Student: The target is a YprB ribonuclease H-like domain-containing protein from Chloroflexota: MDVYYVPIVKTNNFLVLDIETFGGSFSTFPQGFELLLVGIRTCFGYTMYTSEPASLELMRSDLADFNGQIVTFNGARFDIPLLEKFVEEILGDTLKINFHYDLLAEIHKATGRRISLDNLSNYTIGAQKLPWDHRKNLRVWREAPEEIIAYNKIDLDLTYDLYLRVLNGQHLFLGDTSVVLSL

The starting antibody Fv, numbered sequentially along each chain, is: VH: QVQLVQSGGGVVQPRRSLRLSCAASGFTFSNYNMHWVRQAPGKGLEWVAVINGNVDVSYYADSVKGRFTVSRDNSKNTLYLQMNSLRAEDTSVYYCARDIDFPGGIDEYTGAMDTWGQGTLVTVSS VL: QPVLTQPPSASGSPGQRVTISCSGSSSNIGARGVNWYQQLPGTAPKLLIYSNNKRPSGVPDRFSGSKSGTSASLAISGLQSEDEAVYYCAARLGILQADSVFGGGTKLTVL

This is the structural model for those sequences.
Amino acid sequence: MDVYYVPIVKTNNFLVLDIETFGGSFSTFPQGFELLLVGIRTCFGYTMYTSEPASLELMRSDLADFNGQIVTFNGARFDIPLLEKFVEEILGDTLKINFHYDLLAEIHKATGRRISLDNLSNYTIGAQKLPWDHRKNLRVWREAPEEIIAYNKIDLDLTYDLYLRVLNGQHLFLGDTSVVLSL
Amino acid sequence: QVQLVQSGGGVVQPRRSLRLSCAASGFTFSNYNMHWVRQAPGKGLEWVAVINGNVDVSYYADSVKGRFTVSRDNSKNTLYLQMNSLRAEDTSVYYCARDIDFPGGIDEYTGAMDTWGQGTLVTVSS
Amino acid sequence: QPVLTQPPSASGSPGQRVTISCSGSSSNIGARGVNWYQQLPGTAPKLLIYSNNKRPSGVPDRFSGSKSGTSASLAISGLQSEDEAVYYCAARLGILQADSVFGGGTKLTVL
Repeated sequence: MDVYYVPIVKTNNFLVLDIETFGGSFSTFPQGFELLLVGIRTCFGYTMYTSEPASLELMRSDLADFNGQIVTFNGARFDIPLLEKFVEEILGDTLKINFHYDLLAEIHKATGRRISLDNLSNYTIGAQKLPWDHRKNLRVWREAPEEIIAYNKIDLDLTYDLYLRVLNGQHLFLGDTSVVLSL
Repeated sequence: QVQLVQSGGGVVQPRRSLRLSCAASGFTFSNYNMHWVRQAPGKGLEWVAVINGNVDVSYYADSVKGRFTVSRDNSKNTLYLQMNSLRAEDTSVYYCARDIDFPGGIDEYTGAMDTWGQGTLVTVSS
Repeated sequence: QPVLTQPPSASGSPGQRVTISCSGSSSNIGARGVNWYQQLPGTAPKLLIYSNNKRPSGVPDRFSGSKSGTSASLAISGLQSEDEAVYYCAARLGILQADSVFGGGTKLTVL
């Protein structure tokens, strides 16, 4: 698996990115994954893209032009490599990211620990994710896509709120310990 | 009653400065993005700027970048537009407007403006 | 060329239906949708339609909006003399920046 490295920037102008997929496995990553949704949150609101070529091209162009901080949770290992793959396969083009902060990667660098978004958000801000069975993603996308969109927005909001704490120099809580991440 | 009351307009010479104010009432001011929109005499609407309610993020039209600064004081429920290096083409009625979207509300950000101030005239004339 | 293109004028008689078009691009109307504003003579603009087809509280249902591809349309049914105004479409320019743009406006005359 390719590791995607770009610099970090400290700015209030940031977006949170989270994708929804179907299929695939980490053991054969990135093979077999299908893109359903790219969700983005900024301080102004939400934006969504799909794997349809026109939509994905808009995403590629928007991300290439964005000079603020792109924030993910585990996106260096998952979201970014998959988006690179989809942009190459569907568009015949390259994904350009100017600045990227992977919250999970930064926690791991600082503490040696990995933690789920659900646990991190629960310990730090008292929030919990809705239960979700990812095996149903393709059927739900076909029949009731608003459910996947709502689920995606929860993850966007959790990551957004946790990153605001990082920007403000506040603690992230890992259960029995805490960390203040540098930017 | 959601209400935006504007002040600070007038006649000013080129290359001088002016600050517009927009006083908000009837809603939680800090929850809402706020806009400035202008209209030159006999012309259409031109979007000028937007500022987020809580985070220090703003965007500007190219025609005013580097000369105008939008700001807000949430403790006073007041939006401001600082206009520097004024030019004749800045002559307009200036409107403040409340964004219909606020963080955590609507599915996709629309940038729609649901409440407008009464407008204030700025005339840049020698 | 303007980013959003509207006809400069439109007309109709009381009781009729009129439509006002707005042409944009895949990166604005196509991806972001359209909002519509009414400006009565000597007054501030008023939001009529947001997110393509949604009406804020207090806007009569004879105002409706639609989007097809990169173009949008405002329809006014049951035209009334008080509908005589300038109508503006608006859209965001960028998906990750909150920049906005207005069309040139359409002056509606009620005959």

Tutor: Every structure and binding effect we discuss is computed rather than measured.

Student: Does heavy N52->T/D56->L damage the interface?

Tutor: Yes, predicted binding suffers badly, and no reliable pose emerges. In the baseline, heavy N52 in CDR-H2 hydrogen-bonds to the target's C43 backbone and rests against C43 and F44, while heavy D56 only grazes target N12. Shorter threonine may miss that bond, though the swaps aren't tested separately.

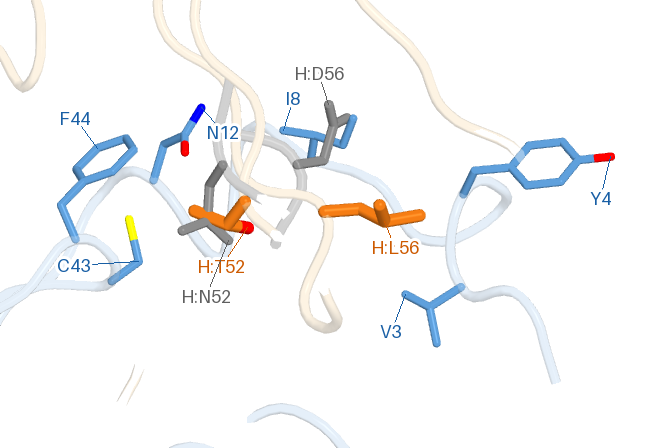
Heavy N52->T/D56->L near target N12, C43 and F44, with old side chains gray, new ones orange and target residues blue. Dashes in these pictures mark polar contacts in a single prediction; the text follows the consensus of the predictions, so the two can differ.

Student: What does heavy D107->S with light L96->F do to target engagement?

Tutor: It probably weakens it. Light L96 in CDR-L3 nestles among target L15, I40, D62, L63 and F66, but phenylalanine reaches only F66, suggesting a ring fits poorly. Heavy 107 trades a faint touch on target Y46 for a backbone hydrogen bond to K153, which apparently doesn't compensate.

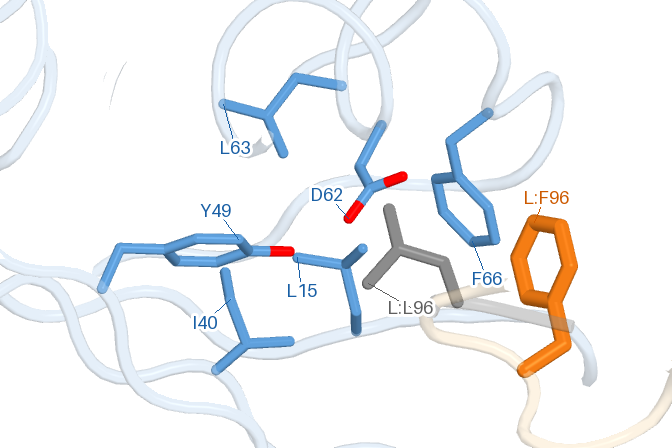
Light L96->F beside target L15, I40, D62, L63 and F66.

Student: Does heavy N52->I/Y59->T enhance affinity over the baseline?

Tutor: No, predicted affinity falls sharply, with no dependable pose. Isoleucine's side chain cannot hydrogen-bond to target C43, and threonine is probably too short to replace heavy Y59, which bonds to target N13 and leans on F44.

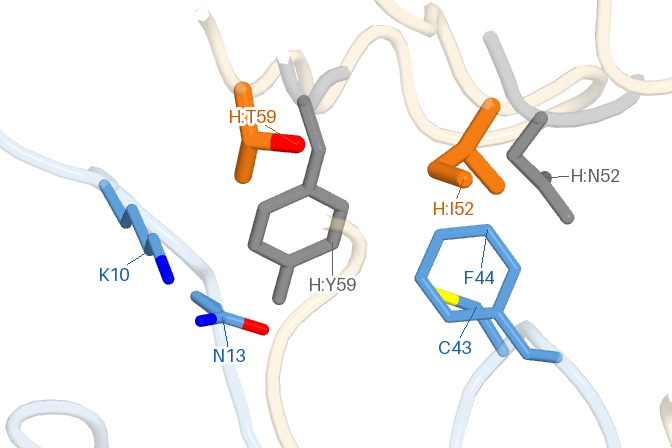
Heavy N52->I/Y59->T near target N13, C43 and F44.

Student: Is heavy V50->P/N52->D/D107->G harmful?

Tutor: Yes, binding likely suffers severely, and the model cannot place the antibody confidently. Aspartate lacks asparagine's hydrogen-bond donor, and proline could distort the strand where heavy V50 meets target F44. Heavy D107 has little contact to lose.

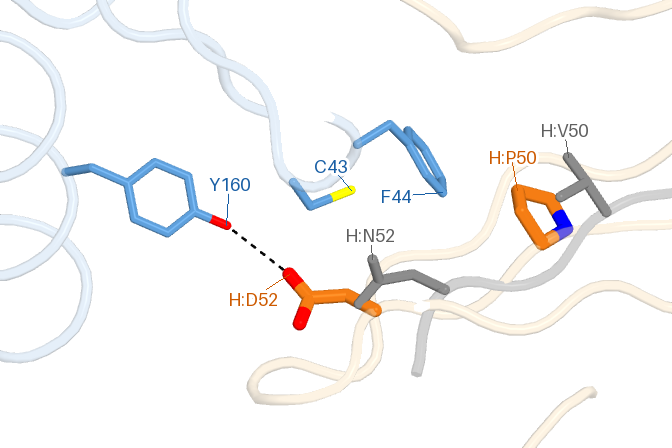
Heavy V50->P/N52->D beside target C43 and F44.

Student: What do you predict for heavy D101->E with light I95->G/A98->P?

Tutor: Probably stronger engagement, so this becomes the baseline. Heavy 101 now brushes target F44, and light 98 stays against that ring. Light 95 gives up its packing on target T47 and Y49 and its backbone bond to T47, merely grazing D62. These contacts don't explain the gain.

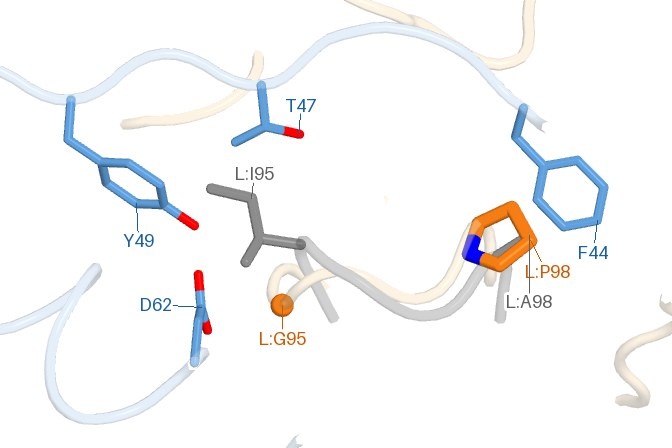
Light I95->G/A98->P near target F44, T47, Y49 and D62.

Student: Does heavy N54->I/P103->S with light G94->F raise affinity?

Tutor: Yes, predicted affinity rises, and all three carry forward. Light 94 goes from no lasting contact to lying against target T47, Y49 and L58, a largely hydrophobic patch suited to a ring. Light R32 exchanges its salt bridge with target D62 for hydrogen bonds to T47 and the Y46 backbone, and light R92 bonds to the target's F44 backbone. Neither new heavy residue makes steady contact, so phenylalanine is the plausible but unproven contributor.

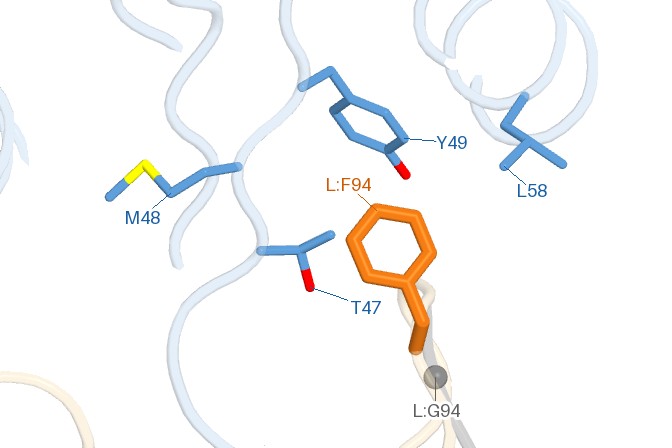
Light G94->F beside target T47, Y49 and L58, with the old binder laid onto the new pose.

Student: Would heavy I51->Y/Y59->G hurt the interface?

Tutor: Yes, predicted binding drops steeply and the pose shifts. Glycine barely reaches target F44, which heavy Y59 covers in the baseline, and heavy V57 loses target N13. Heavy 51 only skims F44 either way, so I suspect the missing ring at 59.

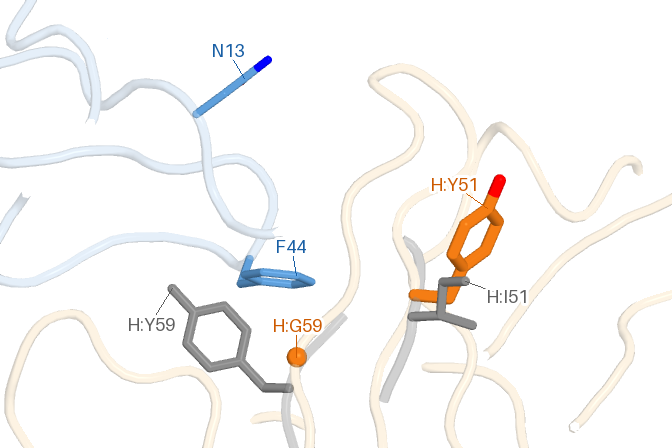
Heavy I51->Y/Y59->G near target N13 and F44.

Student: How does engagement respond to heavy V57->K with light G95->R/P98->L?

Tutor: It is probably far weaker, with no trustworthy pose. Heavy V57 fits against target N12, N13, C43 and F44, where a long, charged lysine may be awkward. The light swaps could also disturb G95's backbone bond to target T47, present again in this baseline, and P98's contact with F44.

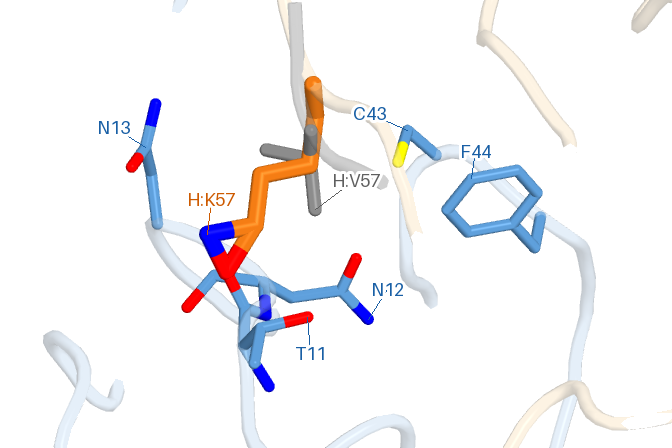
Heavy V57->K among target N12, N13, C43 and F44.

Student: Does heavy E108->L/Y109->I with light G95->M improve affinity?

Tutor: No, predicted affinity is greatly diminished and the pose is uncertain. In CDR-H3, heavy E108 touches target Y46, and heavy Y109 spans F44, G45 and Y46, a surface isoleucine probably cannot cover. Methionine might also restrict the backbone shape that light G95 allows.

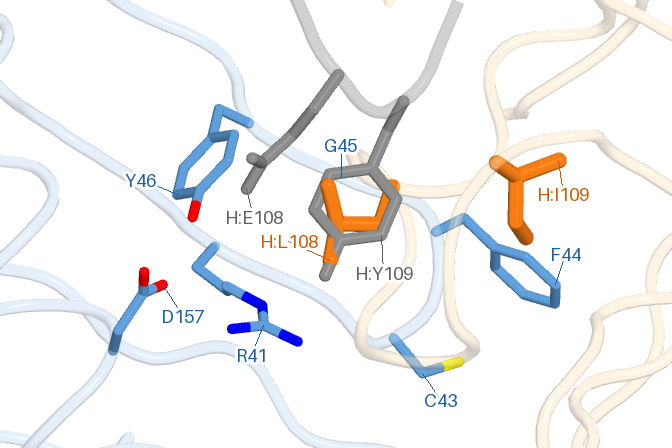
Heavy E108->L/Y109->I, overlaid on the baseline pose near target F44, G45 and Y46.

Student: Does heavy V50->I/V57->L with light L96->I damage the interface?

Tutor: No, binding likely holds about level, and the baseline stays. Heavy 50 keeps target F44, while heavy 57 keeps N13, C43 and F44 but loses N12. Light 96 retains target I40, D62 and F66 and adds L15, and heavy F102 picks up target Y46. Similar aliphatic side chains seem acceptable at these sites.

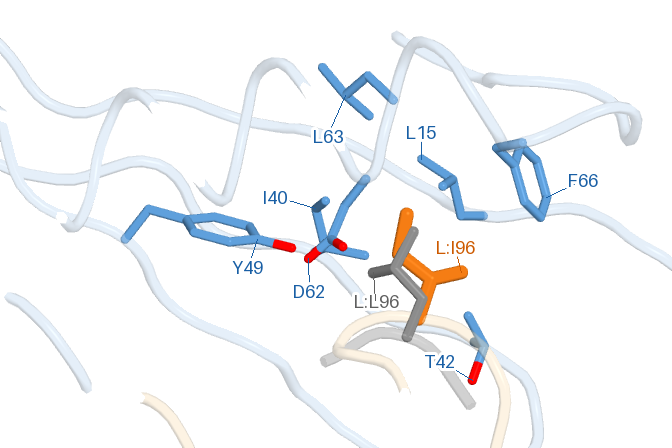
Light L96->I among target L15, I40, D62 and F66.

Student: What consequence do you expect from heavy N52->D/Y109->V?

Tutor: Probably much weaker engagement, without a credible pose. Aspartate removes the donor facing the target's C43 backbone, and valine removes the ring over F44, G45 and Y46. Either loss could be responsible.

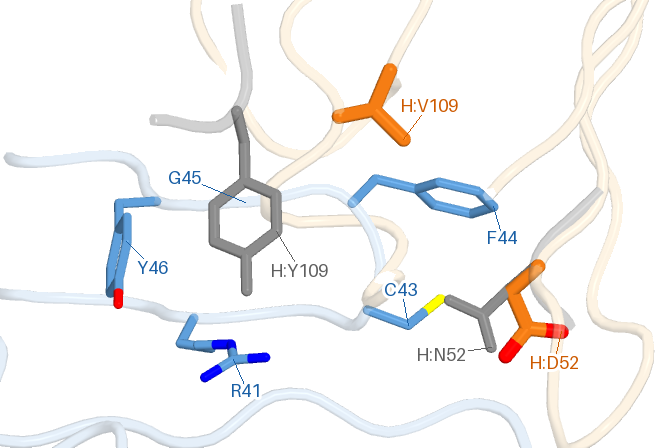
Heavy N52->D/Y109->V, overlaid on the baseline pose near target C43, F44, G45 and Y46.

Student: Does light G95->K/L96->K bind more tightly than the baseline?

Tutor: No, predicted binding is far weaker, and no convincing pose forms. Although target D62 offers an opposite charge, light L96 also sits against hydrophobic I40 and F66, where burying lysine would be costly. The other lysine may upset light 95's backbone bond to target T47.

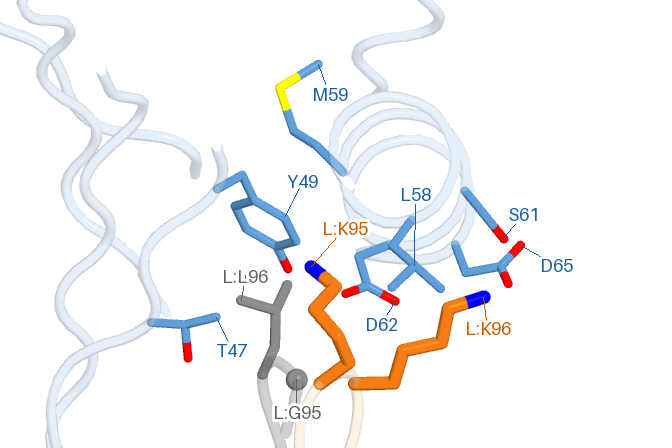
Light G95->K/L96->K, overlaid on the baseline pose near target T47, Y49 and D62.

Student: Is heavy E108->L with light F94->V detrimental?

Tutor: Yes, binding likely suffers. Heavy 108 keeps target Y46 and adds M48, but valine at light 94 abandons target T47 and Y49 and scarcely reaches L58. Heavy I106 also loses its backbone bond to target K153. This supports a large ring at light 94, without isolating its effect.

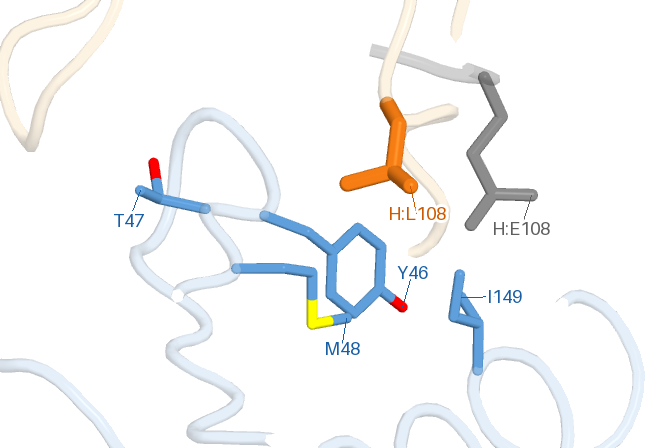
Heavy E108->L beside target Y46 and M48, with the old binder laid onto the new pose.

Student: What is your prediction for heavy I106->V with light L93->P?

Tutor: Probably stronger engagement, making this the baseline. Heavy 106 loses target E146 but keeps its backbone bond to K153. Light 93 has no steady contact before or after. Elsewhere, heavy I51 gains target I8, and heavy F102 gains target R41 and Y46. The loops may settle differently, but neither swap's own contacts explain the improvement.

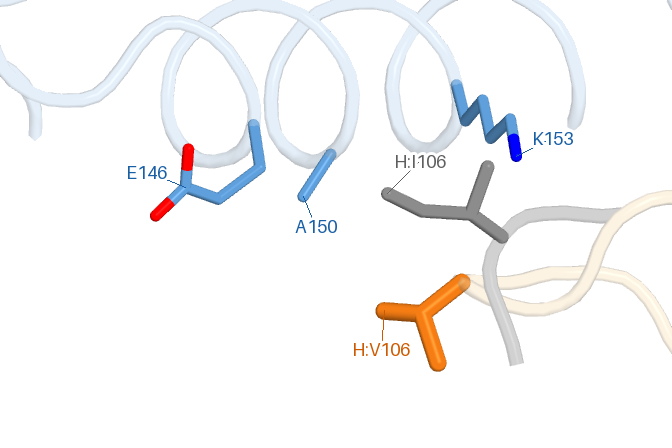
Heavy I106->V near target E146, A150 and K153.

Student: Which candidate is best overall?

Tutor: That one, with a confident modelled interface and far better predicted binding than the start. It carries heavy N54->I/D101->E/P103->S/I106->V and light L93->P/G94->F/I95->G/A98->P.

Its sequence is: VH: QVQLVQSGGGVVQPRRSLRLSCAASGFTFSNYNMHWVRQAPGKGLEWVAVINGIVDVSYYADSVKGRFTVSRDNSKNTLYLQMNSLRAEDTSVYYCARDIEFSGGVDEYTGAMDTWGQGTLVTVSS VL: QPVLTQPPSASGSPGQRVTISCSGSSSNIGARGVNWYQQLPGTAPKLLIYSNNKRPSGVPDRFSGSKSGTSASLAISGLQSEDEAVYYCAARPFGLQPDSVFGGGTKLTVL

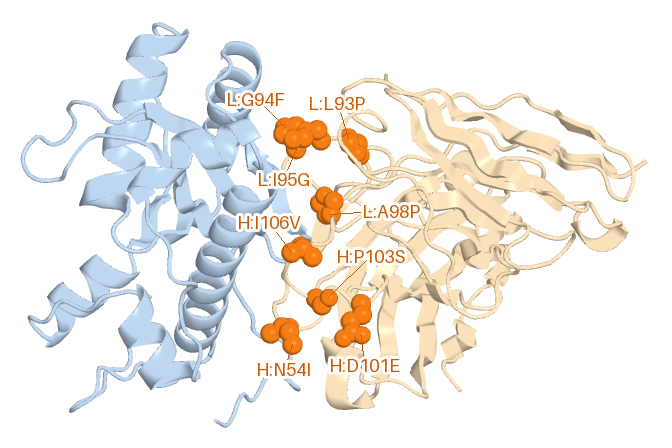
The final complex, with the target pale blue, the binder pale orange and side chains differing from the start as orange spheres.

Student: So what does this target want from a binder?

Tutor: The predictions favor surrounding target F44 with aromatic heavy Y59 and Y109, aliphatic residues at heavy 50 and 57, and compact light P98, while heavy N52 bonds to the target's C43 backbone. They favor a ring at light 94 against target T47, Y49 and L58, glycine at light 95, and leucine or isoleucine at light 96 near target I40. Backbone hydrogen bonds extend the interface, from heavy I54 and D56 to target V9 and from heavy G105 and V106 to target K153.

They disfavor replacing heavy N52, shrinking those rings, putting lysine at heavy 57, lysine or phenylalanine at light 96, or long side chains at light 95. Since every candidate combines swaps, each single-position preference remains an inference.